How does a small protein grip a surface that is both greasy and charged? On this YHS domain protein, aromatic rings sit among arginines, serines and exposed backbone. A binder has to cover the rings while giving the polar groups between them something to replace the water they lose.

The target sequence is: MKRMNWWRAAVLVAGLAWSLGAMADGRIFTREGLAIGGTDPVAYFTEGRPVEGSPDYQLEWGDATWQFASAEHRDRFAADPEAYAPQYGGWCAWAAARGEAASTVPEAWKIVDDKLYLNYSRFIQWRWERDIPGFIEAADAHWPDIFEK

The starting design is a 69-residue minibinder: QELTPAEFREQYRLARARAERVSAGNPRLRRRLFRMLDRILELADQDEEPPDSMEELQWEMIRAEAEQQ

In silico complex, binder last:
Amino acid sequence: MKRMNWWRAAVLVAGLAWSLGAMADGRIFTREGLAIGGTDPVAYFTEGRPVEGSPDYQLEWGDATWQFASAEHRDRFAADPEAYAPQYGGWCAWAAARGEAASTVPEAWKIVDDKLYLNYSRFIQWRWERDIPGFIEAADAHWPDIFEK
Amino acid sequence: QELTPAEFREQYRLARARAERVSAGNPRLRRRLFRMLDRILELADQDEEPPDSMEELQWEMIRAEAEQQ
Repeated sequence: MKRMNWWRAAVLVAGLAWSLGAMADGRIFTREGLAIGGTDPVAYFTEGRPVEGSPDYQLEWGDATWQFASAEHRDRFAADPEAYAPQYGGWCAWAAARGEAASTVPEAWKIVDDKLYLNYSRFIQWRWERDIPGFIEAADAHWPDIFEK
Repeated sequence: QELTPAEFREQYRLARARAERVSAGNPRLRRRLFRMLDRILELADQDEEPPDSMEELQWEMIRAEAEQQ
């Protein structure tokens, strides 16, 4: 069966346009060359805690190297990256609400409506949790444009 | 809702450790961050506004990290 070449070409052109916006200014947060510092993003959903990934289980996505605690977690992510990748490229959700990019730590996290959010520190996590809907709405309005400066 | 005194002490301890890392090799930044940390302790002894001063410290560390990149 012939693949939808027309579909793929149209998506590539449209994807290129908004991907350049997301890819040029919506970068994945990396630390030491690893997305979210090498923490397994799938483990937040399956285990409810940060778990360090292994260089044995890696995947390239969004121009960043992701690490996972197992081949199963890597394969889950590969099948549907947007289901597990943290919002705002893994940058601080609290800072994104102000239109700013800030790093995150693995232990400052929460899943809200099946989406993973990371924050700069546990203190910032606590501050963010005082108005989760408000911070999400504001950050959604800024993302991915927080890097367009 | 509000941080308990025990929760605040833990957050202060974590913030102090991060300030050490962020200001490594930068004596001027270190003096600024630790002056802010000392002020946070003074406020905690006097009233219930330390969360706002802690947030200011977090922003200063965020800004400093952004300049290092």

All structures and binding outcomes here are computed predictions, not measurements. The binder lays its third helix along the site, with further contacts from its first helix and N-terminal loop. Each round makes one edit to the running best, initially the starting design, and only an edit that improves on it is carried forward.

Round 1 makes Q58→H, and predicted target binding is preserved. In helix 3, the glutamine rests against target Y120, F123 and I124 and hydrogen-bonds to S121. Histidine, also a polar side chain with a flat end, does the same. A backbone hydrogen bond from binder P51 to target R127 disappears at no evident net cost. With nothing gained, Q58 stays.

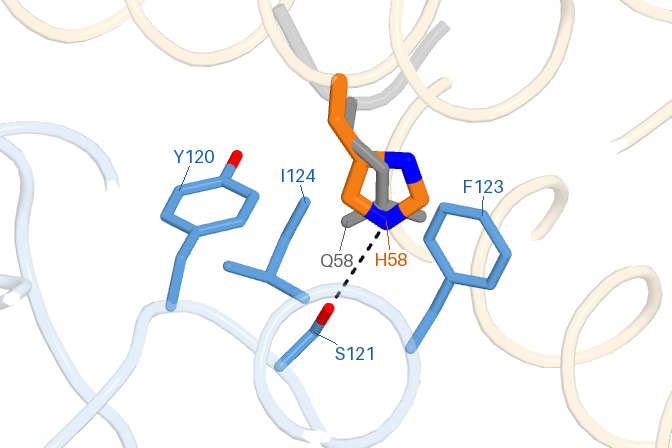
Q58→H beside target Y120, S121, F123 and I124, with the old side chain gray, the new one orange and target residues blue. These views use one predicted model apiece and draw its polar contacts as dashes; the text follows the consensus of the predictions, so the two can differ.

In round 2, the D52→W variant's affinity is expected to sink far below the running best. The aspartate, early in helix 3, forms a salt bridge with target R127. Tryptophan removes the charge and adds considerable bulk. The variant cannot be placed reliably on the target, so blaming the missing salt bridge is an inference.

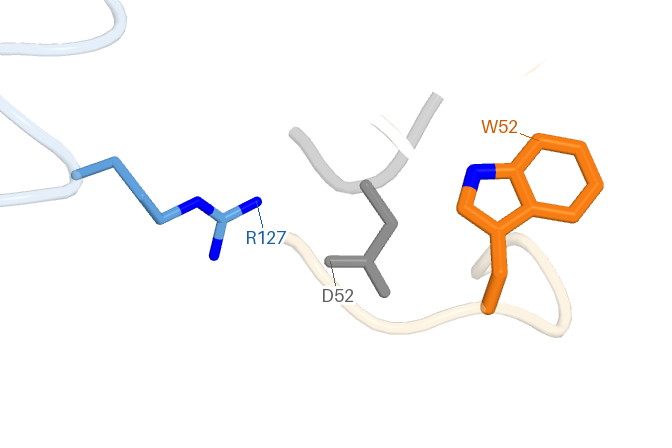
D52→W near target R127, overlaid on the earlier pose.

Round 3's M61→F seems to diminish predicted affinity sharply. This helix 3 methionine lies against target Y120. Pairing that tyrosine with another ring might sound attractive, but no dependable binding arrangement emerges. Methionine can bend to follow a surface, and the broader, stiffer phenylalanine may not fit the same space.

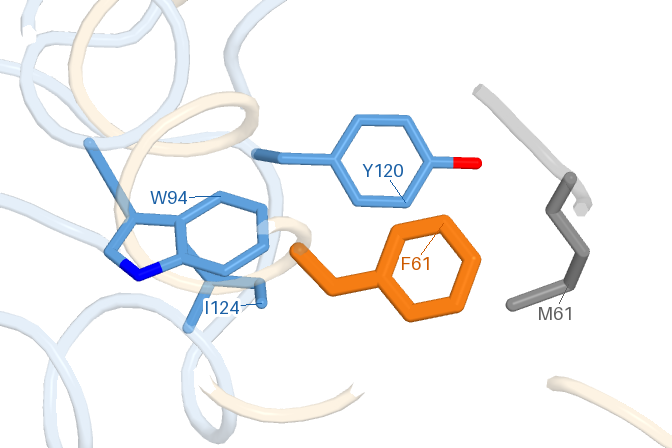
M61→F superimposed on the earlier pose, with target W94, Y120 and I124.

Round 4 brings Q11→D, and its computed consequence for complex formation is a large loss. From helix 1, glutamine leans on target R122 and F123 and hydrogen-bonds to the F123 backbone. With aspartate, the binder shifts, the new side chain only grazes target V13 and R122, and binder P51 loses its bond to target R127. A nearby arginine apparently cannot compensate for a side chain that is shorter and unable to donate a hydrogen bond.

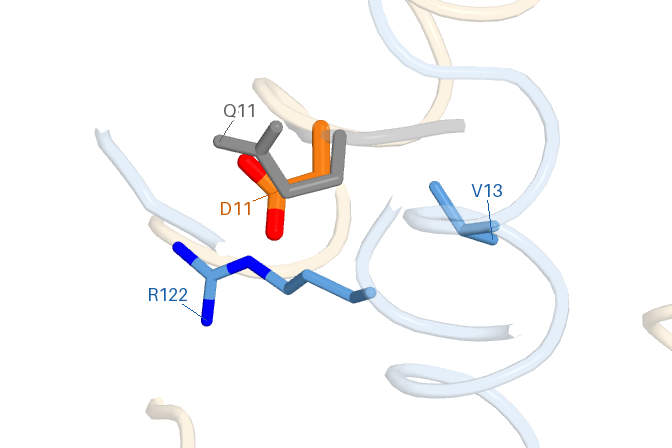
Q11→D with target V13 and R122, the old binder laid onto the new pose.

Binding-wise, the L3→K variant of round 5 is predicted to be severely impaired. Leucine in the N-terminal loop nestles against target F123 and W126. Lysine trades that branched hydrocarbon for a flexible chain with a charged tip, probably a poor cover for these rings, and the binder's position becomes uncertain.

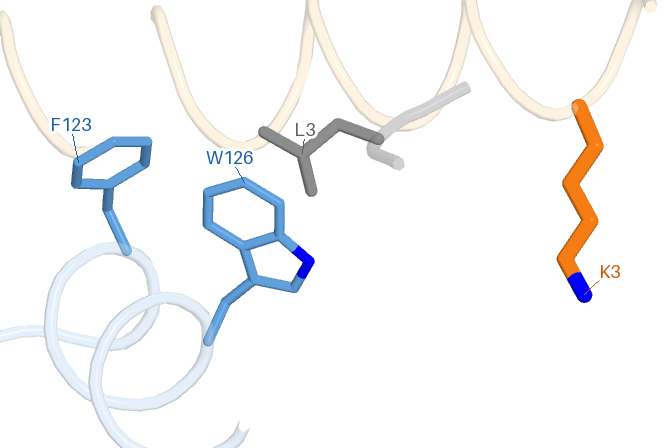
L3→K beside target F123 and W126, shown in the earlier pose.

Round 6 makes R18→W, and modelled binding is greatly diminished. The helix 1 arginine lies along target Y120 and hydrogen-bonds to its side chain, its backbone and target S103. It also sits near the like charge of target R31. Tryptophan would relieve that repulsion, yet yields no convincing complex, perhaps because a rigid ring cannot reproduce arginine's reach and polar contacts.

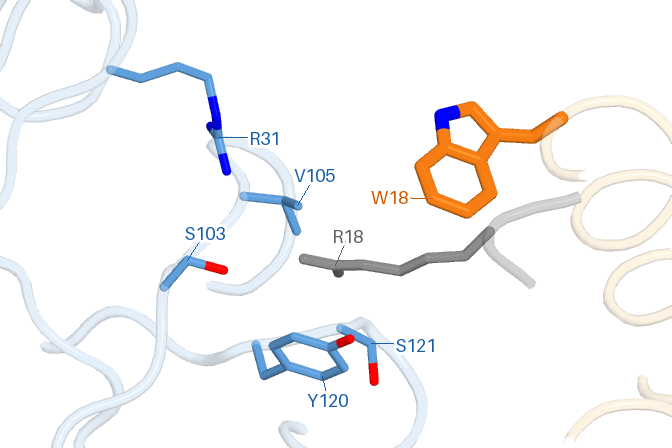
R18→W overlaid on the earlier pose, among target R31, S103, V105, Y120 and S121.

In round 7, the E65→K variant's predicted affinity falls far below the running best. Late in helix 3, glutamate hydrogen-bonds to target S103 and Y120 and presses against the tyrosine. Lysine cannot accept hydrogen bonds from their hydroxyls, which may be why the variant finds no well-defined placement.

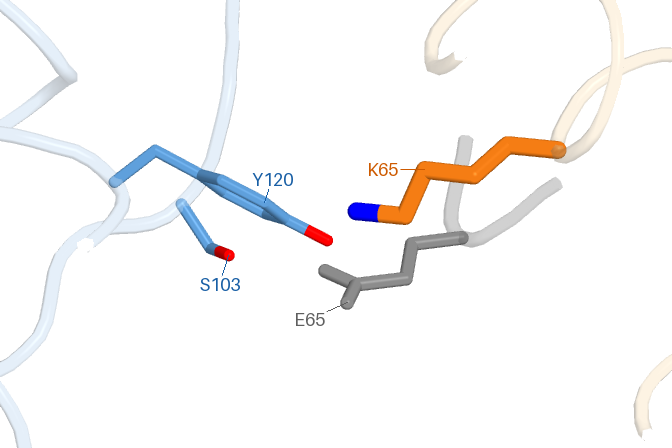
E65→K with target S103 and Y120, superimposed on the earlier pose.

Round 8's E55→I seems to cut computed affinity steeply. This helix 3 glutamate does two jobs, lying against target W94 and R127 while forming a salt bridge with the arginine. Isoleucine offers hydrocarbon but no charge, and the variant has no dependable fit. As at binder position 52, the result suggests that target R127 needs its acidic partners.

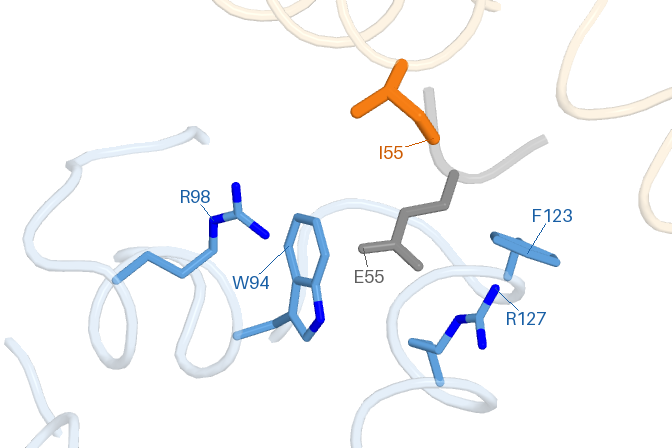
E55→I laid onto the earlier pose, with target W94, R98, F123 and R127.

Round 9 brings E2→K, which makes no appreciable difference to predicted complex formation. This N-terminal loop glutamate only brushes target W126, and lysine makes no lasting contact. Binder Q1 also loses its backbone hydrogen bond to target W126. The charge reversal is presumably tolerated because the side chain is peripheral, but it brings no benefit and E2 is retained.

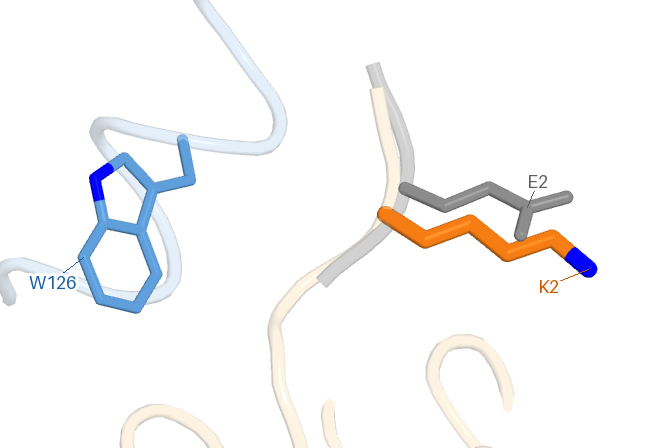
E2→K near target W126.

For binding, round 10's W59→Q variant is computed to be badly impaired. The helix 3 tryptophan spreads across target W94, R98 and E100. Its broad indole suits both an aromatic neighbour and the hydrocarbon stems of charged residues. Glutamine offers much less surface, a likely reason that the complex can no longer be modelled with confidence.

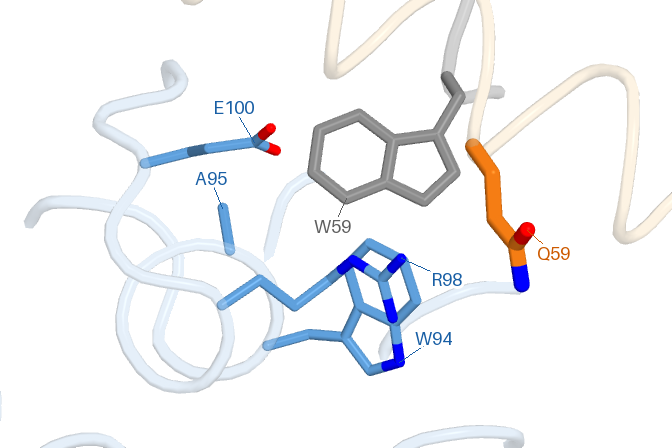
W59→Q with target W94, A95, R98 and E100.

Round 11 makes M61→S, and predicted binding is greatly diminished. Serine is probably too short to replace methionine against target Y120, and no reliable arrangement appears. Together with the phenylalanine result, this suggests that the position needs nonpolar reach in a particular shape.

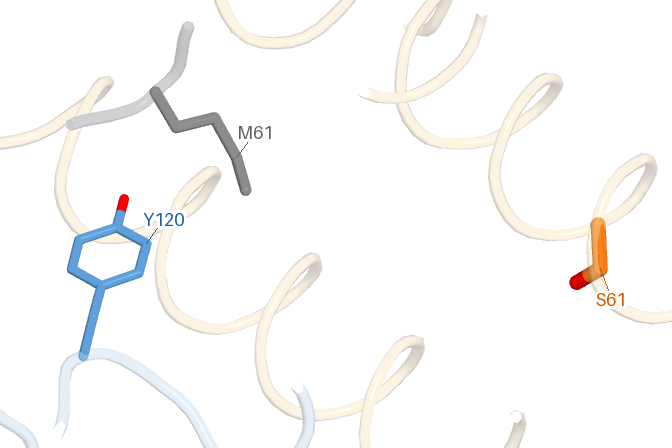
M61→S beside target Y120, laid onto the earlier pose.

In round 12, the Q69→I variant's affinity is expected to drop far below the running best. The glutamine, in the loop that ends the binder, has no persistent contact with the target, yet isoleucine leaves the whole placement in doubt. The contacts do not explain this result.

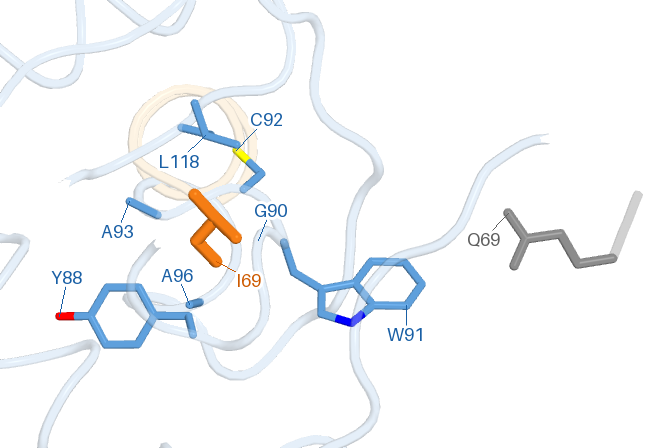
Q69→I overlaid on the earlier pose, with target residues including Y88, W91, C92 and L118.

Round 13's L3→S seems to diminish modelled affinity severely. Serine removes most of the hydrocarbon that meets target F123 and W126, and the binder has no trustworthy position. Since a small neutral residue fares poorly just as lysine does, lost hydrophobic packing is a better common explanation than charge.

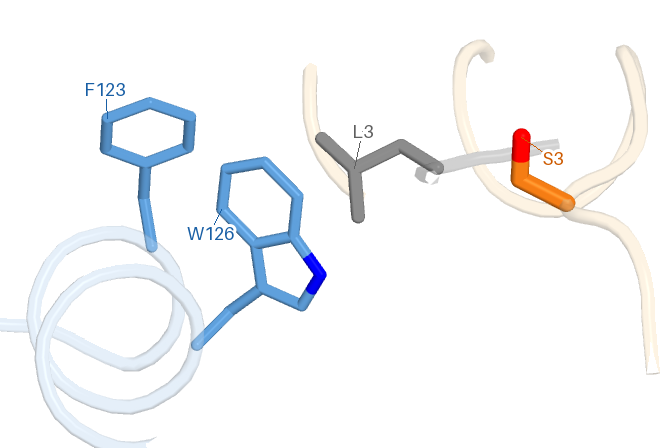
L3→S with target F123 and W126, shown in the earlier pose.

Round 14 brings E65→D, with a large predicted loss in complex formation. Aspartate keeps the negative charge but is one methylene shorter, and it gives no credible complex. Charge alone appears insufficient: the carboxylate probably needs glutamate's length to reach target S103 and Y120.

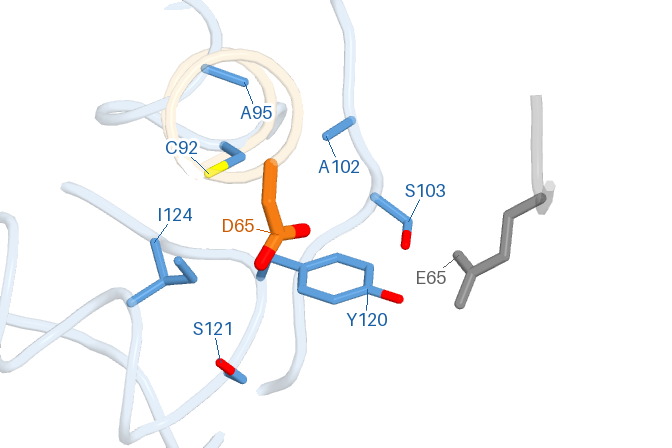
E65→D superimposed on the earlier pose, with target residues including A102, S103, Y120 and S121.

Binding-wise, the R18→M variant of round 15 is predicted to be impaired. Methionine still lies against target Y120 but gives up the hydrogen bonds to Y120 and S103. The setback is smaller than with tryptophan, suggesting that a flexible chain preserves part of arginine's contribution while the polar tip supplies the rest.

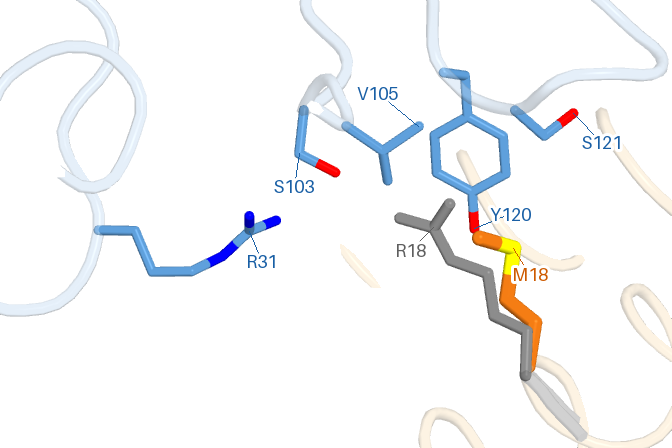
R18→M among target R31, S103, V105, Y120 and S121.

Round 16 makes E65→I, and computed binding is heavily diminished, with no secure placement. Isoleucine could offer hydrocarbon to target Y120, but its side chain cannot hydrogen-bond to that residue or S103. Lysine, aspartate and isoleucine together point to a need for an acceptor at the proper distance.

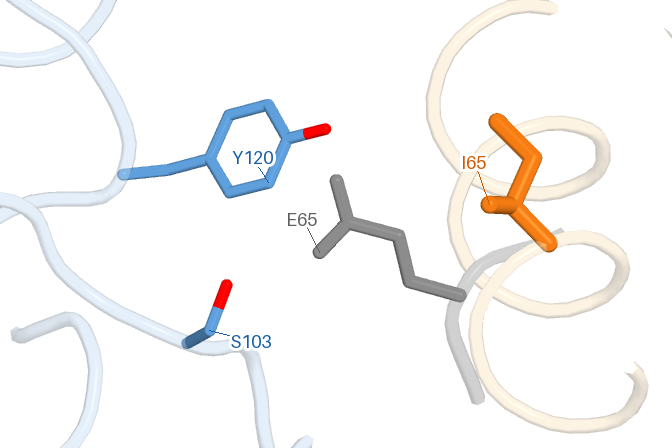
E65→I beside target S103 and Y120, overlaid on the earlier pose.

In round 17, the P51→A variant's affinity is expected to rise above the running best. Near the start of helix 3, proline rests on target F123 while its backbone hydrogen-bonds to target R127. Alanine keeps both contacts and also meets target W126. Replacing the constrained ring with a methyl group may let this end of the helix settle more closely against the two aromatics. The edit is carried forward into a new running best.

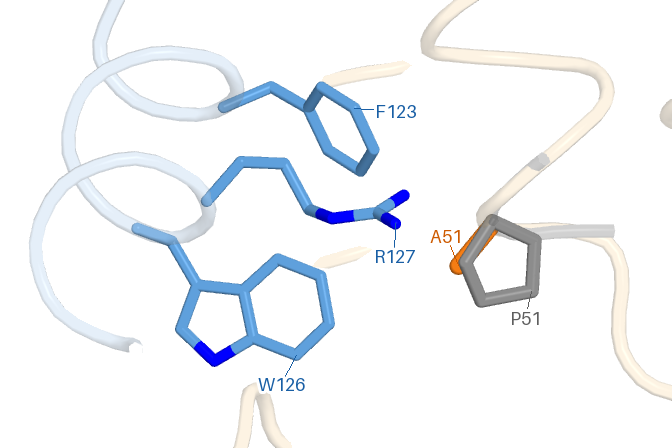
P51→A with target F123, W126 and R127.

Round 18's E20→L seems to diminish predicted affinity. Neither glutamate nor leucine at this helix 1 position makes a sustained contact with the target, so the interface offers no direct explanation. The effect might arise within the binder itself. The running best keeps E20 along with A51.

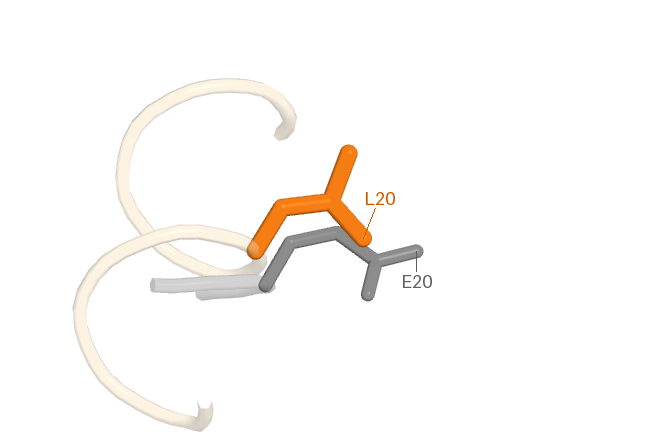
E20→L on the binder, with no target residue close enough to be drawn.

Round 19 brings Q69→R, and the computed consequence for complex formation is a gain. Where the C-terminal glutamine holds on to nothing for long, arginine lies against target W91 and hydrogen-bonds to the backbone of target A101. Its long stem and flat, hydrogen-donating tip plausibly suit a ring and a backbone carbonyl that sit close together, a combination isoleucine could not serve. Binder F8, in helix 1, also comes into contact with target F123, so the benefit may not be entirely local. This edit is kept too.

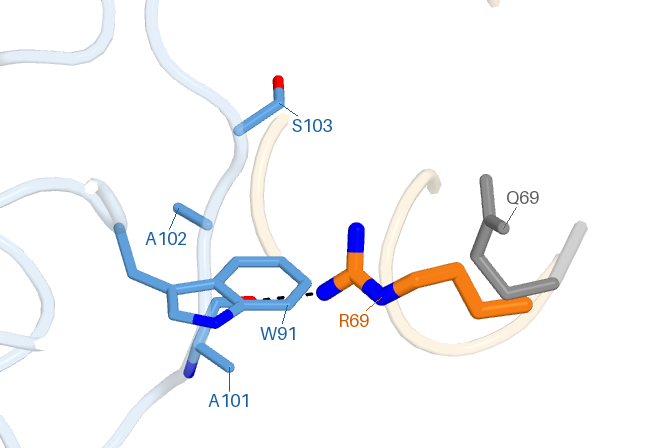
Q69→R with target W91, A101, A102 and S103.

The best design overall carries P51→A/Q69→R: QELTPAEFREQYRLARARAERVSAGNPRLRRRLFRMLDRILELADQDEEPADSMEELQWEMIRAEAEQR

It is predicted to bind far better than the starting design, and its interface is modelled with confidence.

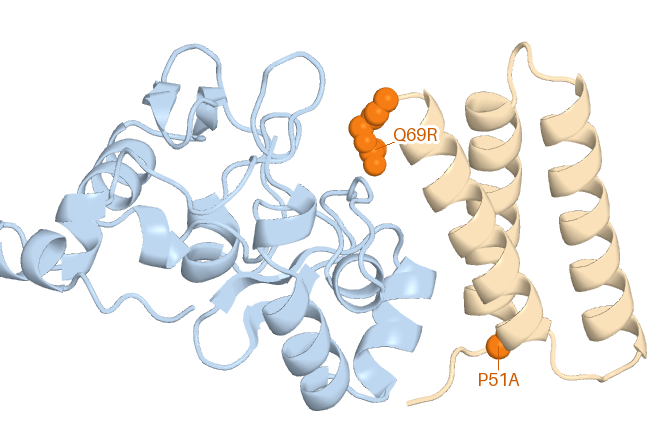
The whole final complex, with the target pale blue, the binder pale orange and the side chains changed by P51→A/Q69→R as orange spheres.

What the predictions favor on this target is close cover for its aromatic rings, bordered by polar groups of suitable length. Around target F123 and W126, that means a hydrophobic leucine at binder position 3 and a small alanine at 51, with Q11 reaching the target backbone. Around target Y120, it means a flexible methionine at binder position 61 and the long hydrogen-bonding side chains of binder R18 and E65. Binder W59 supplies a broad ring against target W94, and the acids at binder positions 52 and 55 pair with target R127, the latter also reaching target R98 in the final design. An arginine at binder position 69 extends the interface to target W91 and A101. Binder F8, M54 and I62 add nonpolar contacts, though no edit tests their importance.

There is some latitude at binder position 58, which accepts histidine, and at the peripheral position 2, which accepts lysine. Elsewhere the predictions argue against swapping hydrophobic contacts for polar side chains, putting bulky rings at binder positions 18, 52 or 61, removing the acids that face target R127, or shortening binder Q11 or E65 to aspartate. They also discourage assuming that a residue without contacts is free to change, since leucine at binder position 20 and isoleucine at 69 both lower predicted binding.